The target was a bacterial DUF7417 domain-containing protein, possibly represented here by a single domain. Its binding site was formed by several helical segments and the loops adjoining them, and the binder was a 118-residue nanobody.

Target sequence: MNQKEIGDLIDSVIDYEMGEMPADKVTPFFQQLIDSGLAWSLQGFYGRHARSLIDSGLCHMDQGRRPNLSGS

Starting nanobody: QVQLVESGGGLVQPGGSLRLSCVASGFPDSDYPMNWFRQAPGKEREFVAGVLVVLNLPYYADSVKGRFTVSRDDAKNTVYLQMNSLKPEDTGVYYCKRYDVPRLTFLWGQGTQVTVSS

Backbone model:
Amino acid sequence: MNQKEIGDLIDSVIDYEMGEMPADKVTPFFQQLIDSGLAWSLQGFYGRHARSLIDSGLCHMDQGRRPNLSGS
Amino acid sequence: QVQLVESGGGLVQPGGSLRLSCVASGFPDSDYPMNWFRQAPGKEREFVAGVLVVLNLPYYADSVKGRFTVSRDDAKNTVYLQMNSLKPEDTGVYYCKRYDVPRLTFLWGQGTQVTVSS
Repeated sequence: MNQKEIGDLIDSVIDYEMGEMPADKVTPFFQQLIDSGLAWSLQGFYGRHARSLIDSGLCHMDQGRRPNLSGS
Repeated sequence: QVQLVESGGGLVQPGGSLRLSCVASGFPDSDYPMNWFRQAPGKEREFVAGVLVVLNLPYYADSVKGRFTVSRDDAKNTVYLQMNSLKPEDTGVYYCKRYDVPRLTFLWGQGTQVTVSS
């Protein structure tokens, strides 16, 4: 992410924590946190919330491709 | 069952003080942001105060800065609002708010009435 994109995401974190974020924007916001890796670096509730959204299919992890494991 | 319960409201004279509490019960996490809002008769709910957890900093609406102090006790899953130098314009129902992950929506408490009148 570039500097402007990081700044915009931090602004969104503040909006979320202030209760100013519309409810329909919360799931896309958490997707951005997951995509950037911030979900796992911020306060613990972010990671737990992000995990819950992934487990329920509302968010997804980036496709971190593993090497070909069938390479047998 | 999850819920937010506000308490500590009442009738006070101008210049008086009240301390509000919001207890979150049924939530597994005690580190979520919980914020204070208020609603005067005939008006929309407005933000009052909260703690920015990411920065560990209190944040206040301009109309209450210097008079109100927000704090939290994570061990009790409780947030407090100390209201000093109360004015008639502070009259309203005070609510706390937090996000409810399973329901994908913000949860509000039932509210506690604050009335500032002589």

Residues are numbered sequentially along each chain, not by an antibody scheme. All structures and changes in binding were computed, and none was measured in the laboratory.

In the starting design, CDR1 lay against the target's Phe45 and His49, and its Asp29 and Asp31 formed salt bridges with Arg48. CDR2 met the target's Val13, Ile14, Glu17, Met18 and Gln43, while CDR3 reached Tyr16, Ala23, Val26, His49 and Leu58. Substitutions always refer to the nanobody, and each mutant was built on and compared with the best design so far.

## Mutant 1: Y32L

With Y32L in CDR1, predicted binding was essentially unchanged. Tyr32 had packed against the target's Phe45 and His49, whereas leucine touched only Phe45, suggesting that the aromatic ring contributed little here. The substitution was not kept.

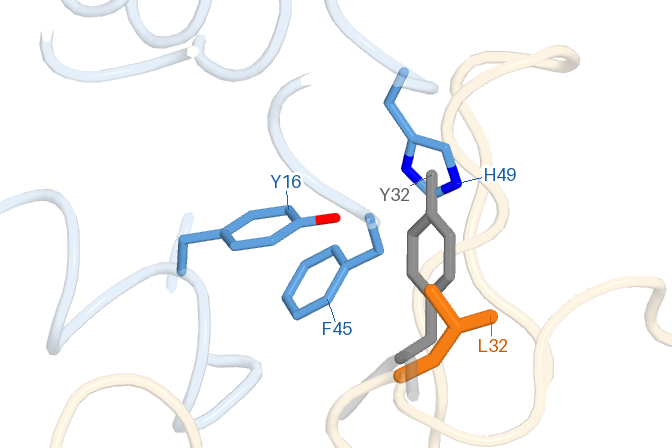
Y32L near the target's Tyr16, Phe45 and His49, with the old side chain in gray, the new one in orange and target residues in blue. Throughout, dashed lines are the polar contacts of just the one model drawn; the discussion ignores those that don't recur across predictions.

## Mutant 2: L52T

L52T in CDR2 reduced predicted binding. Leu52 had rested on the target's Ile14, a hydrophobic pairing that the shorter, more polar threonine may not sustain. The mutant could not be placed reliably on the target, and leucine stayed.

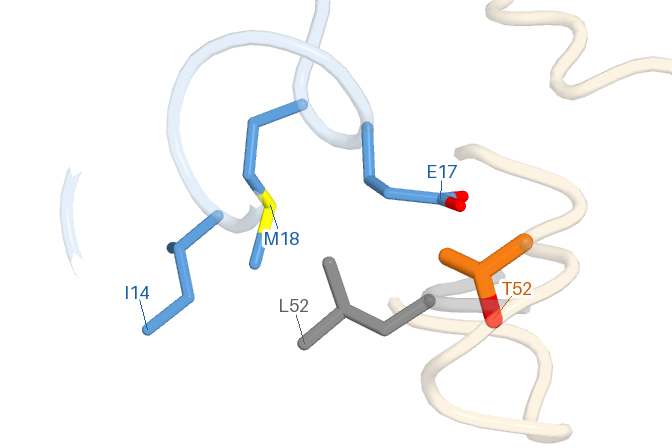
L52T beside the target's Ile14, Glu17 and Met18.

## Mutant 3: P33L

Computed binding went down sharply with P33L in CDR1. Pro33 had fitted against the target's Glu17 and Phase-neighbouring Phe45, and the model found no dependable arrangement for the leucine mutant. Proline, which was retained, may both stiffen the loop and suit a tight space.

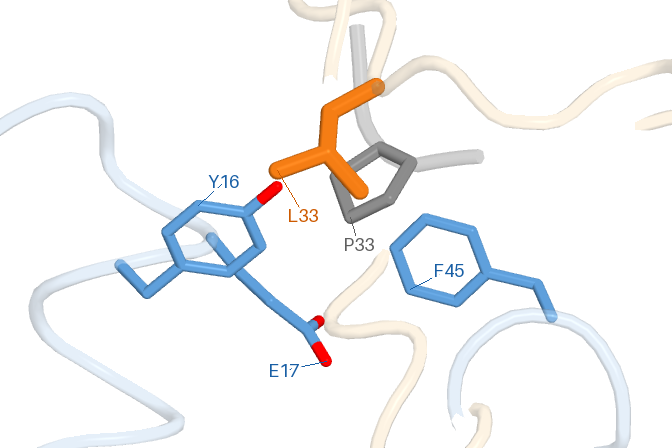
P33L with the target's Tyr16, Glu17 and Phe45.

## Mutant 4: V53T, Y99L and V101H

Combining V53T in CDR2 with Y99L and V101H in CDR3 made the nanobody less likely to bind, by the model. Val53 had packed on the target's Gln43 and Phe45, with backbone hydrogen bonds to Glu17 and Gln43. Tyr99 had covered Tyr16 and Val26, and Val101 had touched His49. The new complex was too uncertain to interpret, no single substitution could be blamed, and all were discarded.

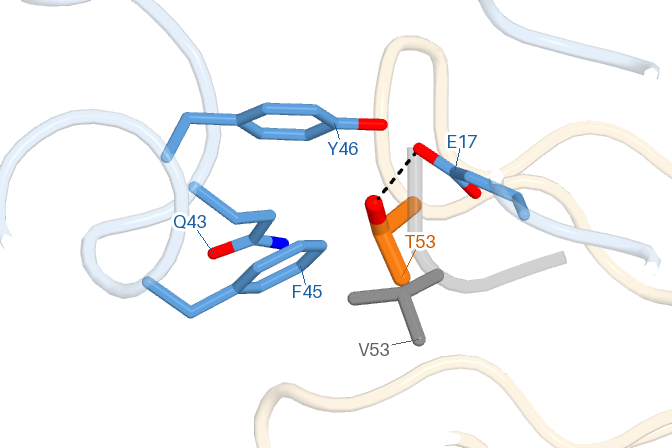
V53T near the target's Glu17, Gln43, Phe45 and Tyr46.

## Mutant 5: Y99T

Y99T weakened predicted binding. The mutant's position on the target was uncertain, but threonine is probably too short to span the target's Tyr16 and Val26 as the tyrosine ring had. Tyr99 remained.

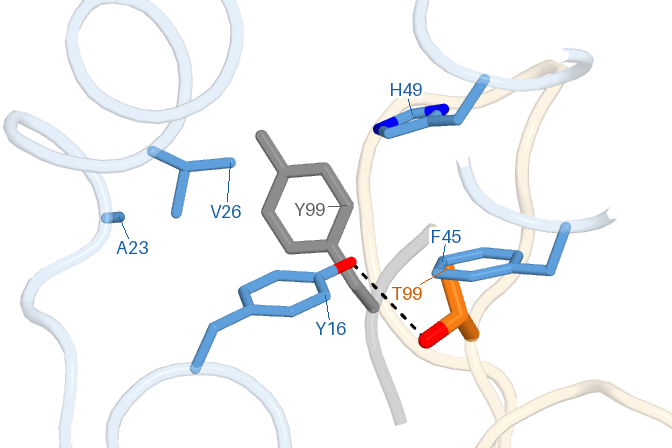
Y99T among the target's Tyr16, Ala23, Val26, Phe45 and His49.

## Mutant 6: N35R

Predicted affinity fell steeply with N35R in CDR1. Asn35 had hydrogen-bonded to the backbone of the target's Glu17 and packed on Met18. No trustworthy structure emerged for the rejected mutant, but arginine may be too long for a position so close to the target's main chain.

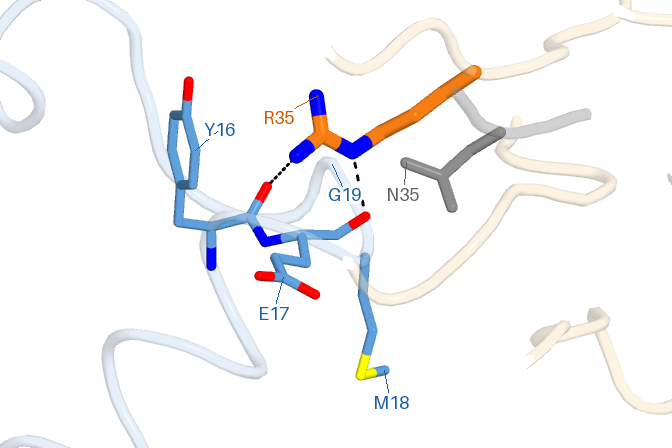
N35R beside the target's Tyr16, Glu17, Met18 and Gly19.

## Mutant 7: V101M

V101M in CDR3 improved predicted binding. Valine had touched only the target's His49, whereas methionine also reached Ser52 and Leu53, so a longer nonpolar side chain appeared to fill this surface better. Elsewhere, the nanobody's Tyr32 gained a hydrogen bond to His49, and its framework residue Phe37 met the target's Glu20. This became the best design so far.

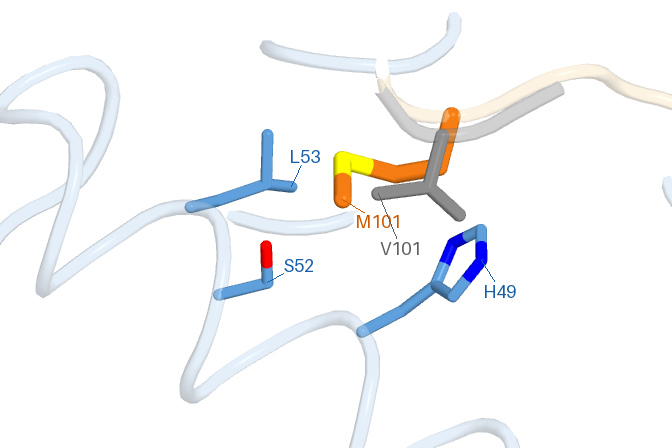
V101M against the target's His49, Ser52 and Leu53.

## Mutant 8: M101H

M101H left the nanobody far less likely to bind, by the model. Its placement was unreliable, but a rigid, polar imidazole may be a poor replacement for flexible methionine against the target's His49, Ser52 and Leu53. Met101 was kept.

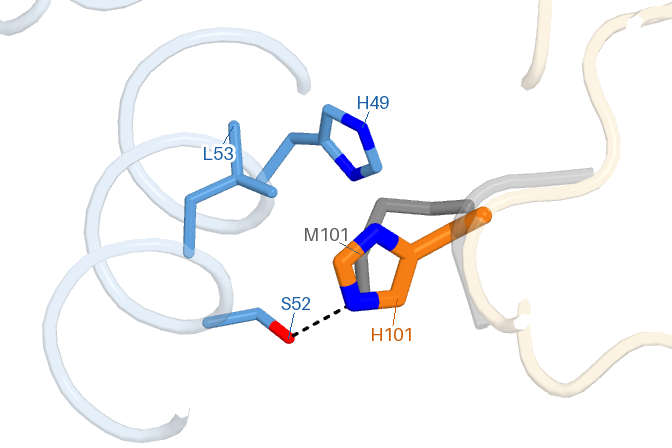
M101H with the target's His49, Ser52 and Leu53.

## Mutant 9: F106W

Predicted affinity rose with F106W in CDR3. Like phenylalanine, tryptophan packed on the target's Tyr16, Gly19 and Ala23. It gave up Val26 but added a hydrogen bond to the backbone of Met21, which its indole NH can donate and a phenyl ring cannot. That bond may explain the gain, along with new packing of the nanobody's Tyr99 on Ala23. Trp106 was carried forward.

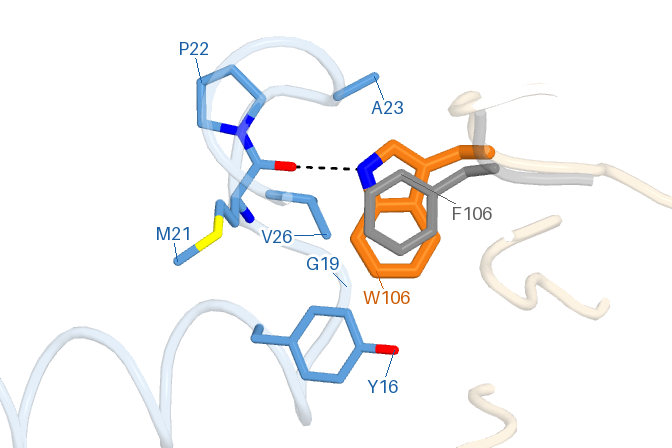
F106W among the target's Tyr16, Gly19, Met21, Pro22, Ala23 and Val26.

## Mutant 10: Y99V

With Y99V, predicted binding was much weaker. Tyr99 had by now packed on the target's Tyr16, Ala23 and Val26 and hydrogen-bonded to the Ala23 backbone. The valine mutant, which could not be positioned with confidence, was dropped. Hydrophobicity without tyrosine's reach seemed insufficient.

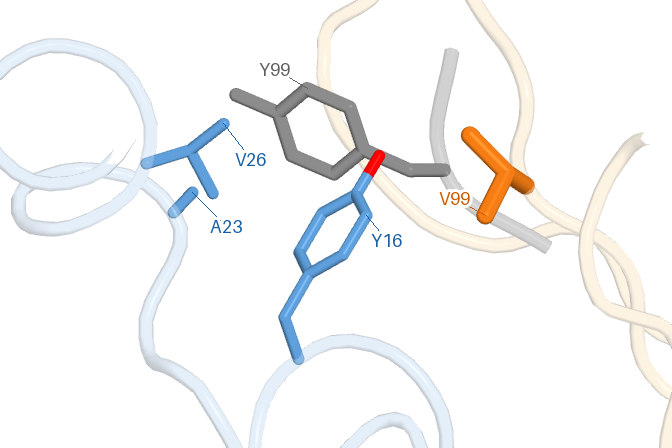
Y99V near the target's Tyr16, Ala23 and Val26.

## Mutant 11: Y99E

Y99E greatly reduced predicted binding. Glutamate still touched the target's Tyr16 and formed hydrogen bonds to Tyr16 and His49, but it left Ala23 and Val26, and the nanobody's Met101 lost Leu53. The new polar bonds apparently could not make up for replacing a ring with a charge on this largely nonpolar patch. Tyrosine stayed.

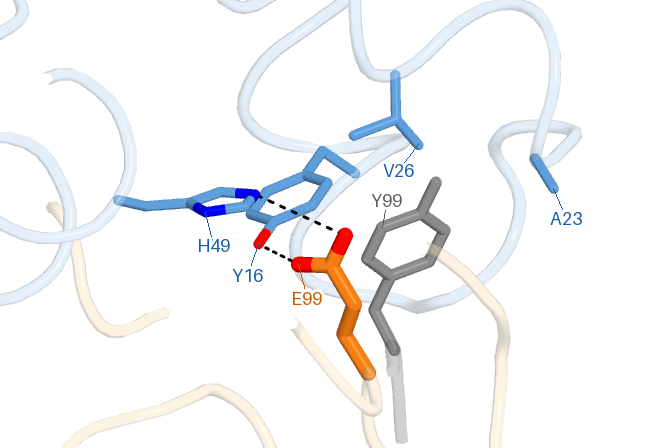
Y99E with the target's Tyr16, Ala23, Val26 and His49.

## Mutant 12: M101H

When M101H was made in the design carrying Trp106, computed binding went down. Methionine here had packed on the target's Phe30, His49 and Leu53. Histidine kept the first two and hydrogen-bonded to Tyr16, but lost Leu53. The nanobody's Tyr32 also parted from His49, and Val53 from Phe45, suggesting a disturbance beyond the substituted position. The mutant was set aside.

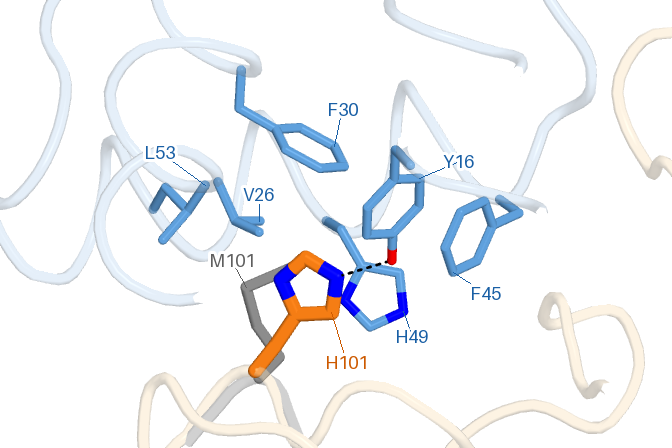
M101H among the target's Tyr16, Val26, Phe30, Phe45, His49 and Leu53.

## Mutant 13: Y32E

Y32E in CDR1 made predicted binding much stronger. Glutamate packed on the target's Phe45 and His49 and hydrogen-bonded to His49, just as tyrosine had, so the contacts alone did not explain the gain. A carboxylate may be a better partner for histidine and may complement the nearby Arg48, although no salt bridge from Glu32 was seen. This became the best design so far.

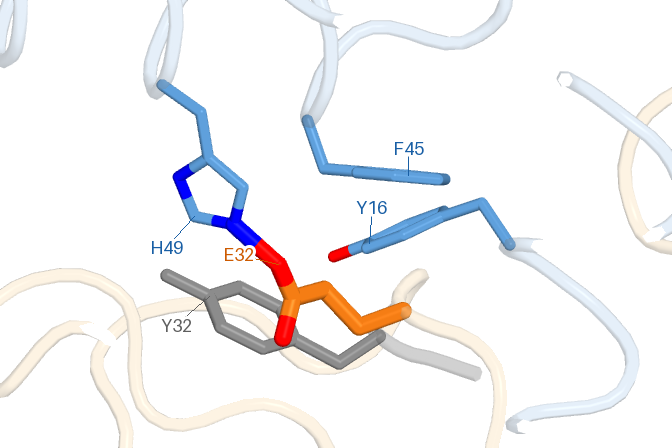
Y32E beside the target's Tyr16, Phe45 and His49.

## Mutant 14: Y99R

Predicted affinity fell markedly with Y99R. Arginine preserved packing on the target's Tyr16 and Val26 but lost Ala23, while the nanobody's Trp106 picked up Val26. Length alone evidently did not replace a flat, uncharged ring, and Tyr99 was retained.

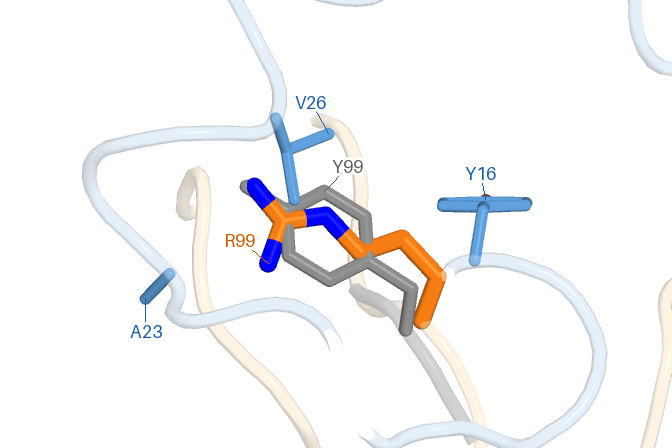
Y99R against the target's Tyr16, Ala23 and Val26.

## Mutant 15: V53L

V53L in CDR2 left computed binding about level. Leucine kept the backbone hydrogen bond to the target's Glu17 and the packing on Gln43, added a backbone bond to Gln43, and lost Phase45. The nanobody's Pro33 gained contact with Tyr16, while Asp31 lost a hydrogen bond to the Phe45 backbone. These changes may have cancelled out, and the substitution was not adopted.

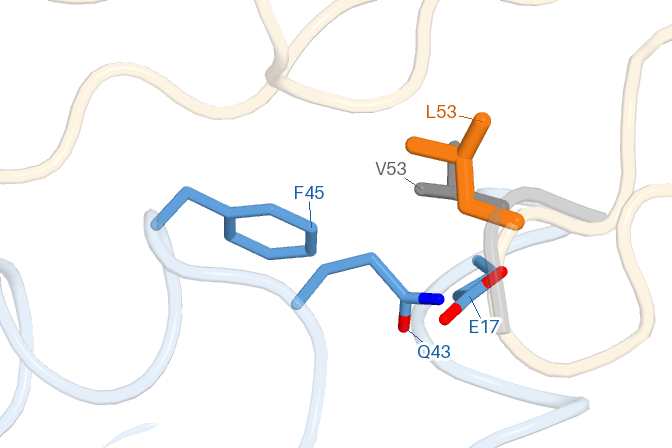
V53L near the target's Glu17, Gln43 and Phe45.

## Mutant 16: M34Q

M34Q in CDR1 made no appreciable difference to predicted binding. Neither side chain made a persistent contact with the target, consistent with a position that usually faces the nanobody's core. Met34 stayed.

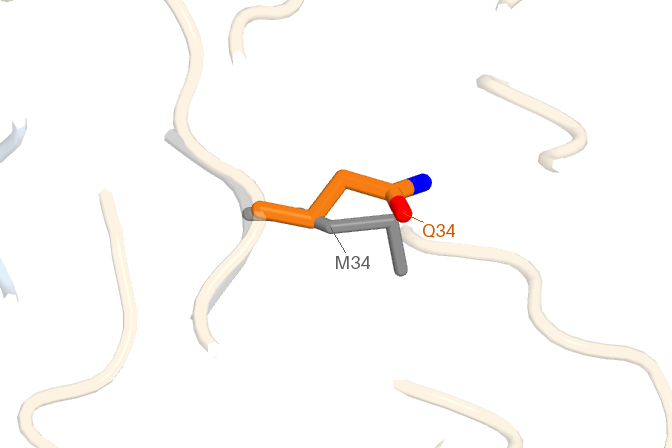
M34Q, with no target residue close enough to be drawn.

## Mutant 17: V53L, N56G and M101L

With V53L and N56G in CDR2 and M101L in CDR3, predicted binding was improved. Leu53 again traded packing on the target's Phe45 for a backbone bond to Gln43. Leu101 held the target's His49 and Leu53 but not Phe30, and position 56 had no lasting contact before or after. Because V53L alone had been neutral, the gain probably involved the other substitutions or their combination, though the contacts did not show how. All three were carried forward.

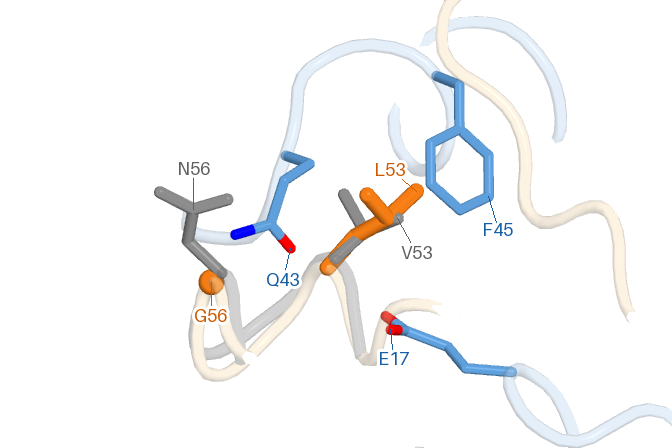
V53L and N56G, with the target's Glu17, Gln43 and Phe45.

## Mutant 18: V54F

Predicted affinity held roughly steady with V54F in CDR2. Phenylalanine kept the backbone hydrogen bond to the target's Glu17 and the contact with Val13, and exchanged packing on Glu17 for Ile10 and Leu42. The nanobody's Leu53 stopped packing on Gln43. The larger ring seemed to be accommodated without net benefit, so Val54 remained.

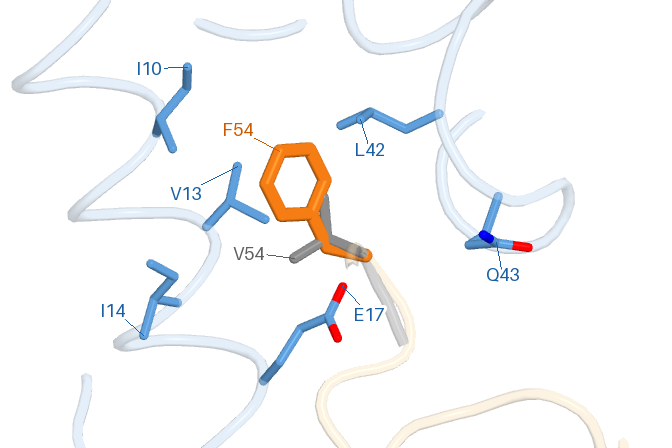
V54F among the target's Ile10, Val13, Ile14, Glu17, Leu42 and Gln43.

## Mutant 19: E32G, G56N and L101P

Together, E32G, G56N and L101P lowered computed binding severely. Gly32 only grazed the target's Phe45 and lost His49, Pro101 lay on Phe45 and His49 without reaching Leu53, and Asn56 made no stable contact. The nanobody's Tyr99 shifted from Ala23 toward Phe45 and His49, and its Asn35 and Phe37 lost packing on Met18 and Glu20, respectively. Removing the carboxylate and constraining CDR3 were both plausible causes, but could not be separated. None of the substitutions was kept.

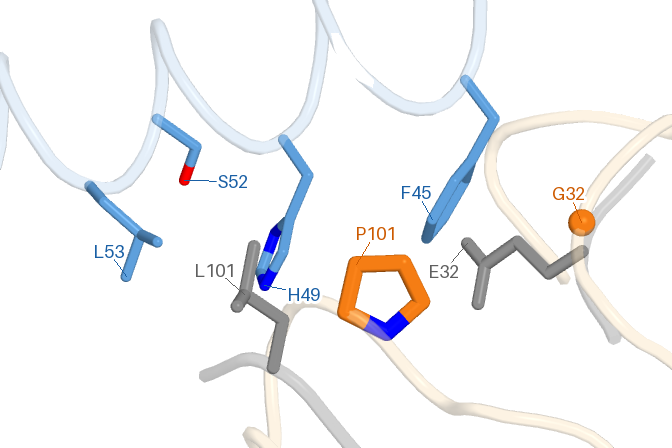
L101P and E32G near the target's Phe45, His49, Ser52 and Leu53.

## Final design and target preferences

The best design overall was mutant 17, which differed from the start by Y32E, V53L, N56G, V101L and F106W. Its predicted binding was much stronger, and its interface was modelled with confidence.

Final sequence: QVQLVESGGGLVQPGGSLRLSCVASGFPDSDEPMNWFRQAPGKEREFVAGVLLVLGLPYYADSVKGRFTVSRDDAKNTVYLQMNSLKPEDTGVYYCKRYDLPRLTWLWGQGTQVTVSS

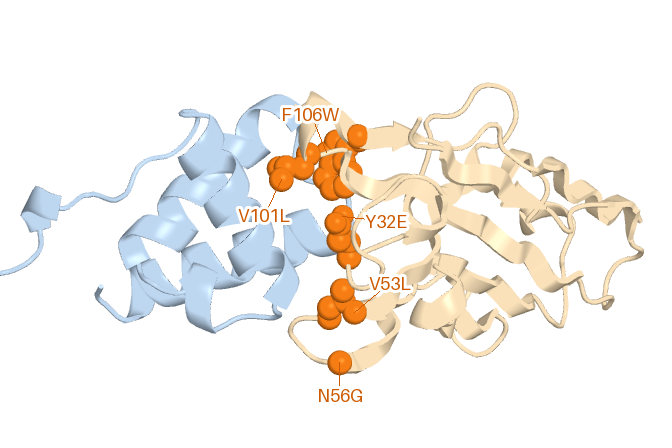
The final complex, with the target in pale blue, the nanobody in pale orange and side chains that differ from the start as orange spheres.

The predictions favored aromatic residues over the target's Tyr16, Ala23 and Val26: tyrosine at nanobody position 99, and tryptophan at 106, where it also bonded to the Met21 backbone. Near the target's Phe45, Arg48 and His49, they favored an acidic CDR1, with Glu32 joining the salt-bridging Asp29 and Asp31. Position 101 was best served by methionine or leucine, nonpolar and long enough to reach the target's Leu53.

Around the target's Ile14, Glu17 and Met18, the model preferred the original Pro33, Asn35 and Leu52. Nanobody positions 53 and 54, which hydrogen-bonded through their backbones, tolerated larger hydrophobic side chains. The changes to avoid, by these predictions, were small or charged residues at 99, histidine at 101, threonine at 52, and bulkier replacements such as leucine at 33 or arginine at 35.